# Substitutions in a nanobody modelled against a lichenan-specific phosphotransferase IIA component

The target is the lichenan-specific phosphotransferase enzyme IIA component from Lactobacillaceae.

Target sequence: MQHRMYDEDKGAVMVSMKAEQMAAMMTLMSAAGDAENATMTAIDEAKAGHAERSRKLLKQADAKLKQAHQAQTQMLTYEARGEKVDVTLLMVHSQDHLMSAMTIRRLADEIIDLYQQVQARK

Starting nanobody, numbered sequentially along the chain: EVQLVESGGGLVQAGESLRLSCAASGSLSGVRWWGWYRQPPGKQREGVAAITDADLTAYAESVKGRFAISKANAKNTVYLQMNSLRPEDTAVYYCKVQDRGADYWGQGTQVTVSS

Folding the sequences together gives this model.
């Protein structure tokens, strides 16, 4: 193994700061996807007539959206100190996932209401 | 039912390379992203690398320049090429896929790097 002249101790300090940024970014993507999945499942449960399970899933989705927003806030703080383009592009893409989950969540109340109205007329 | 099957772990000397693979058995509905995590001895699990459906990648600073994540969509497989391994890379490595239907985790594969 060829050892470089540069001191790897600088990497240890950078790793601590980058480790928190990496964790926040992966949490953002994970929580956004979890929220969307829970929201879509809640809609499916309402379609099947399972209103209470649907409501529980929407509460889970809301908790996941809160986690995603908290992770986004952490990423913005760390990104202000970094200049790496890959992290910035992934932040933009992760925002698309979060926006999709938020949009679906906002519409879920209307979709679930429609299913409940259809089922009441049967 | 989808299961992630990890392979490629093992015992190696510092400076050597390993390539981890993680393949989904079954159909995925629509992959949002793949991730590799690791849990070093006595420490909490930490993120190592991620790749999105748009091929955007991110790496923990401790592995940037040494590790490379890639995927083969046709095989529902994610890879982690690990070069210039160090004793501090010793950990159980886990893969994750976030799919439209659900998240799946691999069982973990041990990577041990001796000096």
């Amino acid at each position: 193994m060829q050892h470089r002249m540069y001191d790897e101790d600088k990497g240890a300090v950078m790793v601590s700061m980058k480790a928190e940024q990496m964790a926040a970014m992966m949490t953002l993507m994970s929580a956004a996807g979890d929220a969307e999945n829970a929201t879509m499942t809640a809609i499916d449960e309402a379609k099947a007539g399972h209103a209470e399970r649907s409501r529980k899933l929407l509460k889970q989705a809301d908790a996941k959206l809160k986690q995603a927003h908290q992770a986004q806030t952490q990423m913005l703080t760390y990104e202000a100190r970094g200049e790496k383009v890959d992290v910035t592009l992934l932040m933009v893409h992760s925002q698309d996932h979060l926006m999709s989950a938020m949009t679906i969540r906002r519409l879920a109340d209307e979709i679930i209401d429609l299913y409940q109205q259809v089922q009441a007329r049967k | 039912e989808v299961q992630l099957v990890e392979s490629g772990g093992g015992l190696v000397q510092a400076g050597e390379s390993l390539r981890l693979s993680c393949a989904a058995s079954g159909s995925l509905s629509g992959v949002r992203w793949w991730g590799w995590y690791r849990q070093p001895p006595g420490k909490q699990r930490e993120g190592v690398a991620a790749i999105t459906d748009a091929d955007l990648t991110a790496y923990a600073e401790s592995v940037k320049g040494r590790f490379a994540i890639s995927k083969a969509n046709a095989k529902n497989t994610v890879y982690l090429q690990m070069n210039s391994l160090r004793p501090e890379d010793t950990a159980v490595y886990y893969c994750k896929v976030q799919d439209r239907g659900a998240d799946y985790w691999g069982q973990g594969t041990q990577v041990t790097v001796s000096s």

All structures, and the effects of every sequence change, are computed rather than measured.

## T52P and G101N

In the starting design, the initial baseline, CDR2 residue Thr52 packs against target His93, and CDR3 residue Gly101 grazes target Asn37. T52P with G101N leaves predicted binding about as it is, and neither is kept.

Pro52 adds target Met29, while Asn101 stays peripheral. CDR2 gains backbone hydrogen bonds and packing with target Val13, but binder contacts with target Leu89, His93 and His97 are lost. Gains and losses may cancel.

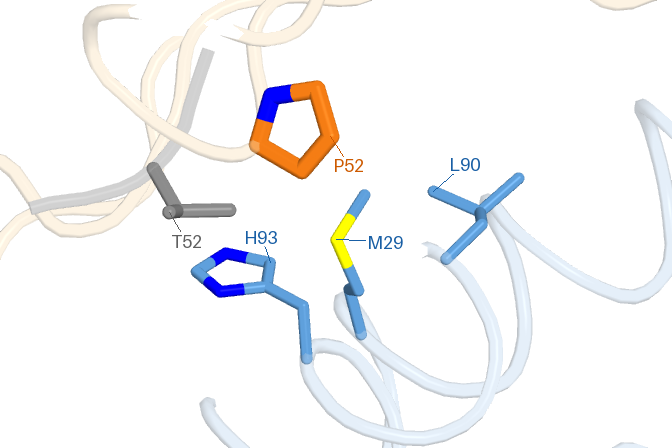
T52P beside target Met29, Leu90 and His93, with the old side chain gray, the new one orange and target residues blue. These views use one predicted model apiece and draw its polar contacts as dashes; some don't hold up in repeat predictions, and the text doesn't count them.

## W33F

Trp33, in CDR1, lies against target Met26, Met29 and Ser30. With W33F, the nanobody is predicted to be a much looser binder than the baseline.

No reliable pose emerges. The smaller phenyl ring probably cannot cover this methionine-rich surface as the indole does.

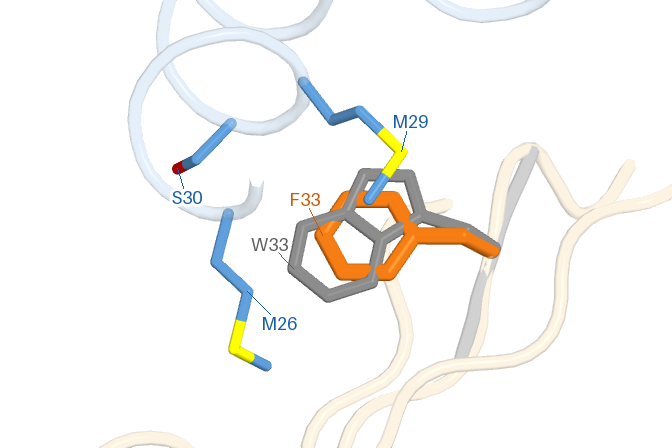
W33F overlaid on the earlier pose, with target Met26, Met29 and Ser30.

## T57V

CDR2 residue Thr57 only brushes target Asp86. With T57V, predicted affinity stays about level, and the baseline is unchanged.

Val57 makes similarly marginal contact with target Leu90, suggesting that the hydroxyl matters little here.

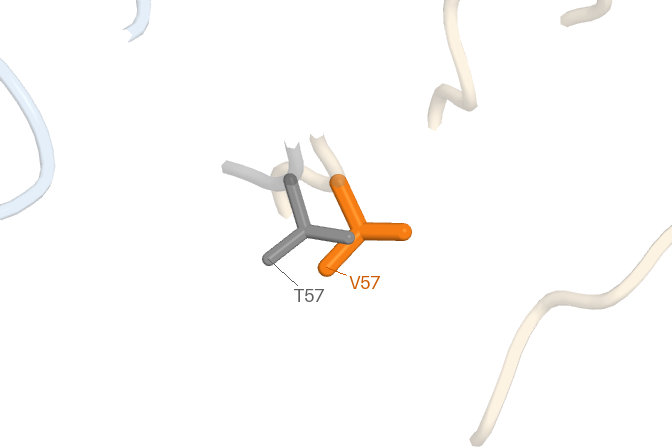
T57V, with no target residue close enough to be drawn.

## D53E and D103S

In CDR2, Asp53 hydrogen-bonds to target His93, while in CDR3, Asp103 sits near the like-charged target Asp34. Relative to the baseline, D53E with D103S makes the predicted interaction stronger, and both are carried forward.

Glu53 hardly reaches His93, whereas Ser103 hydrogen-bonds to Asp34. Binder Thr52 and Ala58 gain packing on target Leu90, as Trp33 loses target Met26 and Gln98 loses target Ser30. Relief of charge repulsion is a plausible cause, but this step does not separate the substitutions.

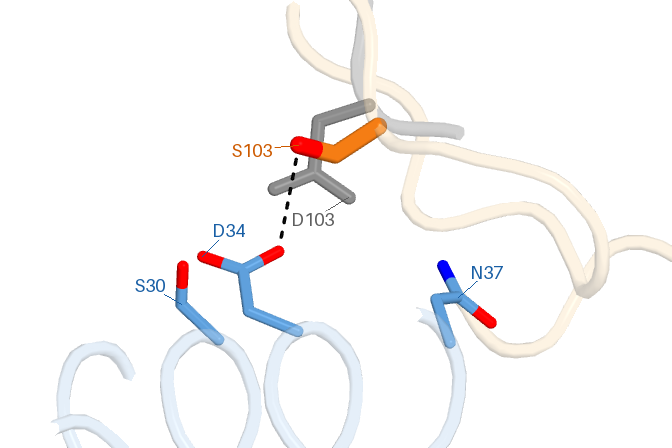
D103S beside target Ser30, Asp34 and Asn37.

## G35V

Gly35, in CDR1, makes only slight contact with target Met26. Carrying G35V, the nanobody is expected to bind far less readily.

Val35 packs on Met26, and binder Trp33 and Gln98 recover contacts with target Met26 and Ser30, while Thr52 loses target Leu90. These contacts do not explain so large a drop. A branched side chain may crowd the interface or strain the nanobody.

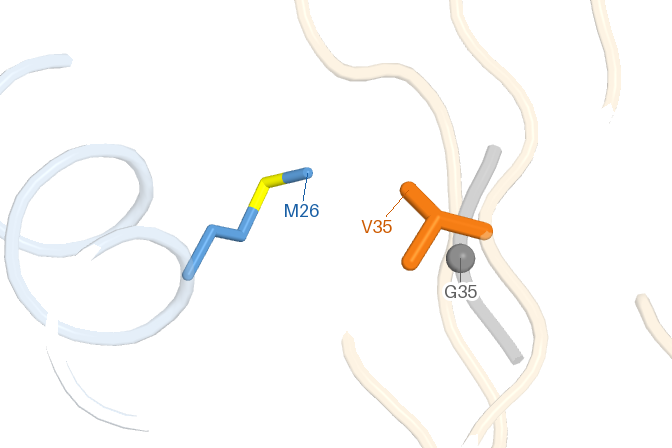
G35V beside target Met26.

## R100Q

CDR3 residue Arg100 forms a salt bridge with target Glu36. R100Q weakens predicted binding.

Gln100 merely skims target Asn37. Binder Glu53 gains a hydrogen bond to target His93, and Thr52 loses target Leu90. The likely cost is the missing positive charge opposite Glu36.

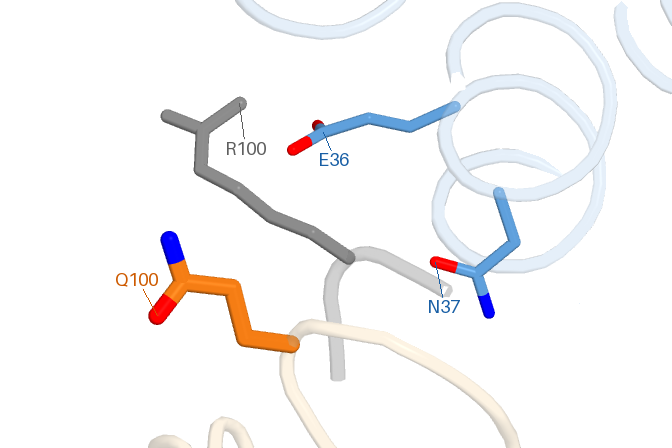
R100Q beside target Glu36 and Asn37.

## L56I

Leu56, in CDR2, rests on target Leu89, Leu90 and His93. The L56I variant is modelled as a looser binder than the baseline.

Ile56 touches the same residues, although binder Thr52 again loses Leu90. Because hydrophobicity is largely preserved, shape is the probable cause: branching nearer the backbone may fit this patch less well.

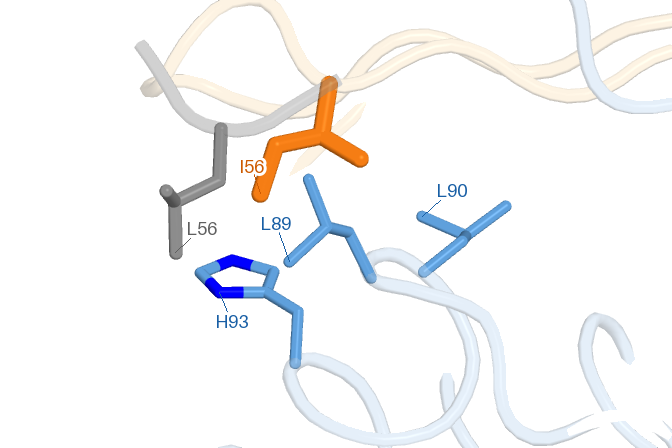
L56I beside target Leu89, Leu90 and His93.

## T52A

In the baseline, binder Thr52 packs against target Leu90 and His93. With T52A, predicted affinity increases, and the variant becomes the baseline.

Ala52 touches both residues only lightly, so added contact does not account for the gain. A smaller side chain without a hydroxyl may let CDR2 settle more comfortably against this largely nonpolar patch.

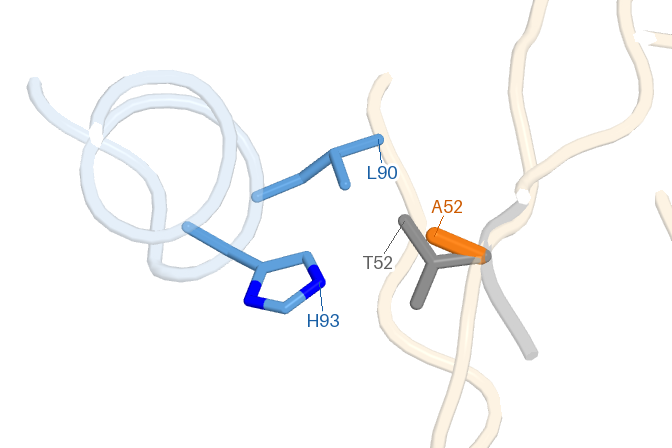
T52A beside target Leu90 and His93, with the earlier binder overlaid on the new pose.

## E53L and Q98Y

Binder Glu53 now hydrogen-bonds to target His93. Gln98, in CDR3, packs on target Gly33 and hydrogen-bonds to target Asp34. Relative to the baseline, E53L with Q98Y makes the predicted interaction much weaker.

The variant has no dependable pose. Leucine cannot form the side-chain hydrogen bond, and tyrosine may be too bulky against the helix at Gly33. Either or both could be responsible.

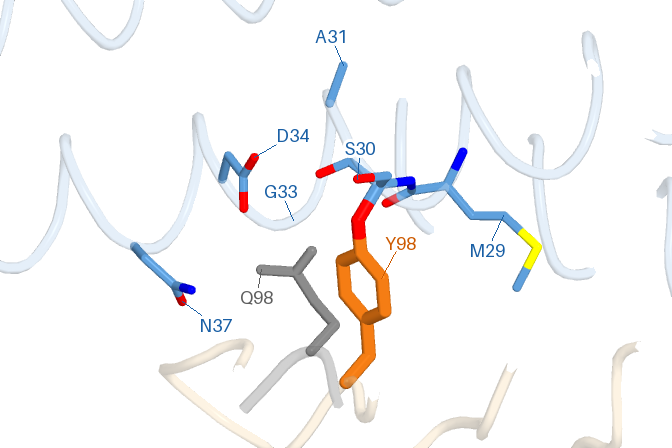
Q98Y near target Ser30, Gly33, Asp34 and Asn37.

## R32Y

CDR1 residue Arg32 packs against target Glu36 and His97, forms a salt bridge with Glu36 and hydrogen-bonds to target Asn37. Carrying R32Y, the nanobody is expected to bind less readily.

Tyr32 retains the His97 packing and hydrogen-bonds to Glu36, but lacks the salt bridge and the Asn37 bond. As with Arg100, a positive charge appears to suit Glu36 better than a neutral donor.

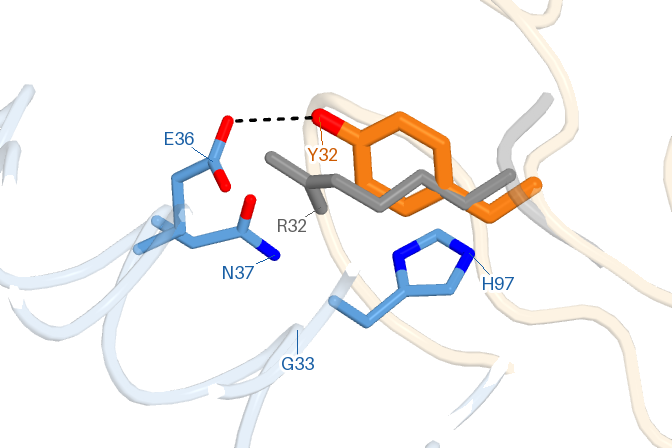
R32Y beside target Gly33, Glu36, Asn37 and His97.

## A102S and S103K

In CDR3, Ala102 grazes target Asn37 and Ser103 hydrogen-bonds to target Asp34. Together, A102S and S103K weaken predicted binding.

Ser102 remains marginal, while Lys103 packs against Asp34 and forms a salt bridge. Binder Trp33 and Glu53 gain contacts with target His97, but Arg32 and the Asp99 backbone lose their hydrogen bonds to Asn37. Those losses may outweigh the new charge pair, though neither substitution can be singled out.

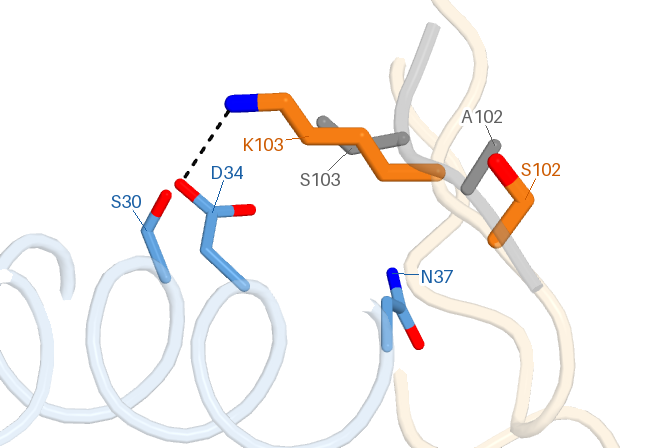
S103K and A102S beside target Ser30, Asp34 and Asn37.

## A50F

Ala50, in CDR2, lightly touches target Met22, Met25, Met26, Met29 and Leu90. The A50F variant is predicted to be a far looser binder than the baseline.

It cannot be placed on the target with confidence. Although the surroundings are hydrophobic, they probably enclose alanine too closely to admit a phenyl ring.

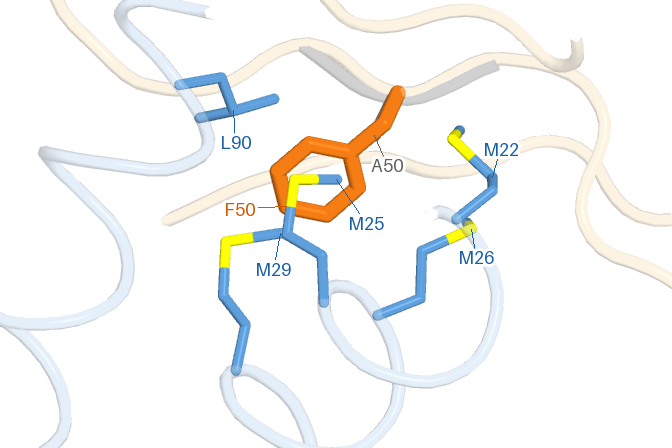
A50F overlaid on the earlier pose, with target Met22, Met25, Met26, Met29 and Leu90.

## R32S and L56W

Binder Arg32 engages target Glu36, Asn37 and His97, and Leu56 covers target Leu89, Leu90 and His93. With R32S and L56W, predicted affinity falls sharply.

Ser32 makes only a hydrogen bond to His97, and Trp56 reaches no residue beyond those leucine already touches. The lost salt bridge and Asn37 bond probably contribute, as with R32Y, but a poor tryptophan fit may add to the cost.

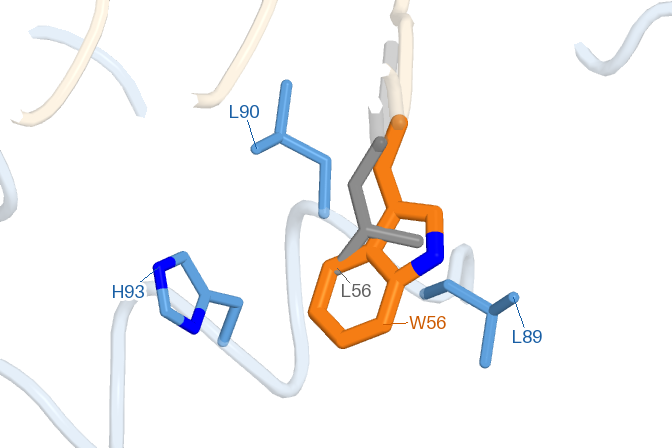
L56W beside target Leu89, Leu90 and His93.

## A58E

CDR2 residue Ala58 packs against target Met22, Met25 and Leu90. Relative to the baseline, A58E makes the predicted interaction neither clearly stronger nor weaker, and it is not retained.

Glu58 keeps those contacts, extends to target Thr88 and Met91, and hydrogen-bonds to Thr88. The cost of placing a carboxylate among nonpolar side chains may offset these additions.

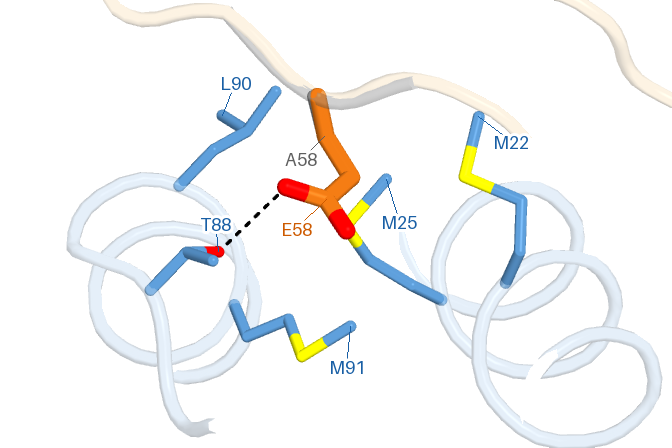
A58E beside target Met22, Met25, Thr88, Leu90 and Met91, with the earlier binder overlaid on the new pose.

## D99F and S103N

In CDR3, the Asp99 backbone hydrogen-bonds to target Asn37, and Ser103 to target Asp34. Carrying D99F and S103N, the nanobody is expected to bind much less readily.

Phe99 has no consistent target contact. Asn103 keeps the Asp34 bond and also engages target Ser30. Binder Arg32 loses Asn37, and Gln98 trades target Gly33 and Asp34 for the Met29 backbone, while Ala58 and Tyr59 reach target Met17 and Met14, respectively. The pattern suggests a shifted, less favorable pose, which either substitution could cause.

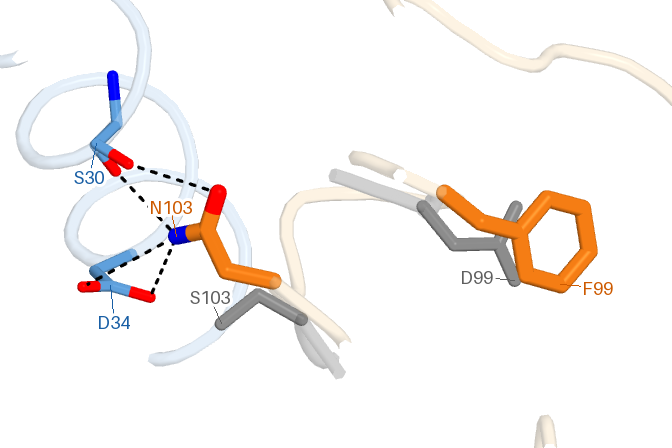
S103N and D99F, with target Ser30 and Asp34.

## D99N

Binder Asp99 contacts target Asn37 through its backbone. D99N leaves predicted binding essentially as it is, so the baseline stands.

Asn99 preserves that hydrogen bond. Binder Arg32 shifts its packing from target His97 to Gly33, and Gln98 gains a bond to the target's Ser30 backbone. The charge at position 99 seems dispensable, consistent with a main-chain contact.

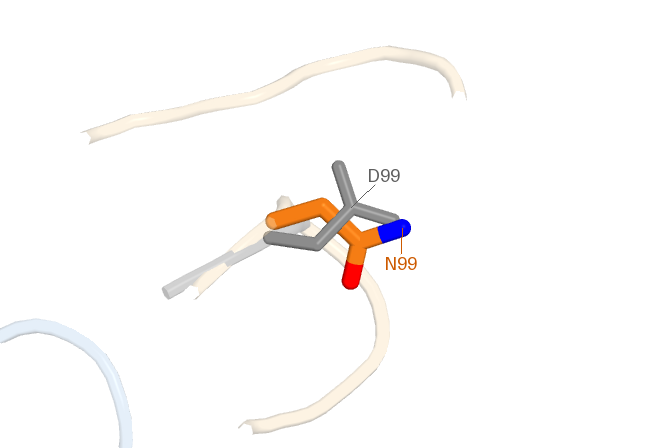
D99N, with no target residue close enough to be drawn.

## G35Y

Binder Gly35 lies just within reach of target Met26. The G35Y variant is modelled as a much looser binder than the baseline.

No credible pose is found. Together with G35V, this suggests that the position has little room for a side chain.

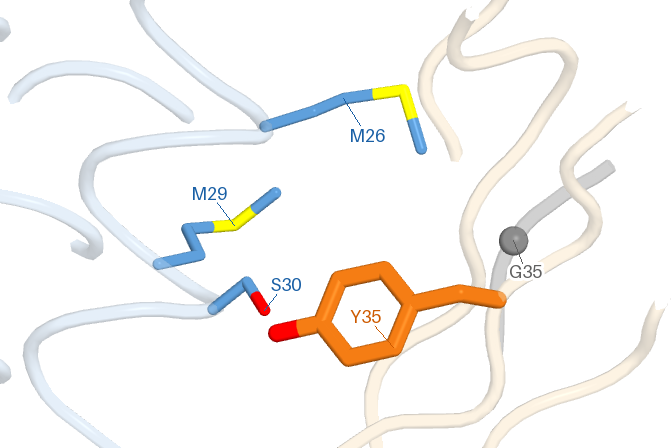
G35Y near target Met26, Met29 and Ser30.

## A102G

CDR3 residue Ala102 sits at the edge of the interface, brushing target Asn37. With A102G, predicted affinity increases, and the substitution is kept.

Gly102 is equally marginal, and binder Ser103 loses its hydrogen bond to target Asp34, so the contacts do not explain the gain. Glycine may allow a more favorable loop conformation.

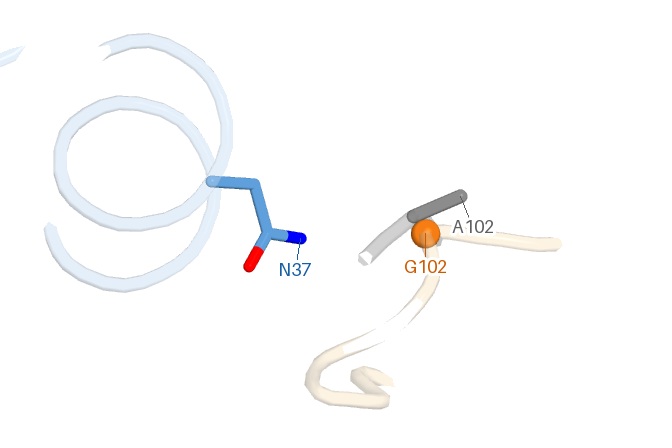
A102G beside target Asn37, with the earlier binder overlaid on the new pose.

## The resulting design

The best design carries T52A, D53E, A102G and D103S. It is predicted to bind far better than the starting nanobody, with a confidently modelled interface.

Final sequence: EVQLVESGGGLVQAGESLRLSCAASGSLSGVRWWGWYRQPPGKQREGVAAIAEADLTAYAESVKGRFAISKANAKNTVYLQMNSLRPEDTAVYYCKVQDRGGSYWGQGTQVTVSS

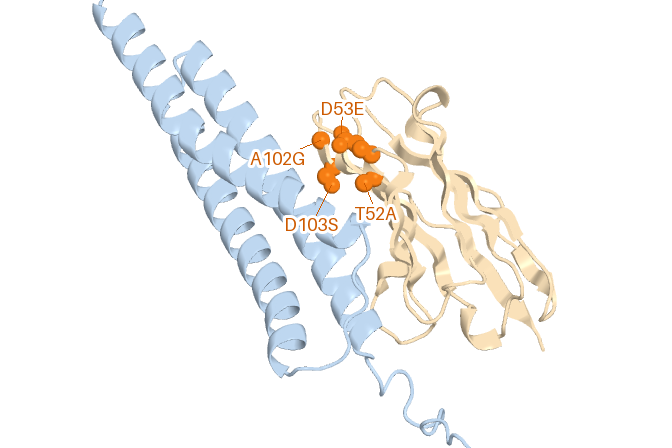
The final complex, with the target pale blue, the binder pale orange and side chains that differ from the start as orange spheres.

## What the predictions favor

On the target's nonpolar surface, the predictions favor a close fit. Binder Trp33 covers target Met29 and Ser30, and Leu56 covers Leu89, Leu90 and His93; even the conservative W33F and L56I are disfavored. Binder Ala58 rests on target Met22, Met25 and Leu90, and framework Tyr37 on Met26. Small residues are preferred nearby: Gly35, Ala50 and Ala52.

On the polar side, the predictions favor arginine at binder positions 32 and 100, near target Glu36. Binder Arg32 and the backbone at position 99 hydrogen-bond to target Asn37, Gln98 to Asp34, Lys96 to Ser30, and framework Glu61 to Ser16. Glycine is favored at position 102. A small neutral residue appears suitable at 103, although serine enters only alongside D53E and its Asp34 bond is absent from the final model.

Conservative changes at binder positions 57 and 99 are tolerated, as is glutamate at 58. The predictions argue against bulk at 35 or 50, against removing either arginine, and against changes that disturb the hydrogen bonds to target Asn37, even when new contacts form elsewhere.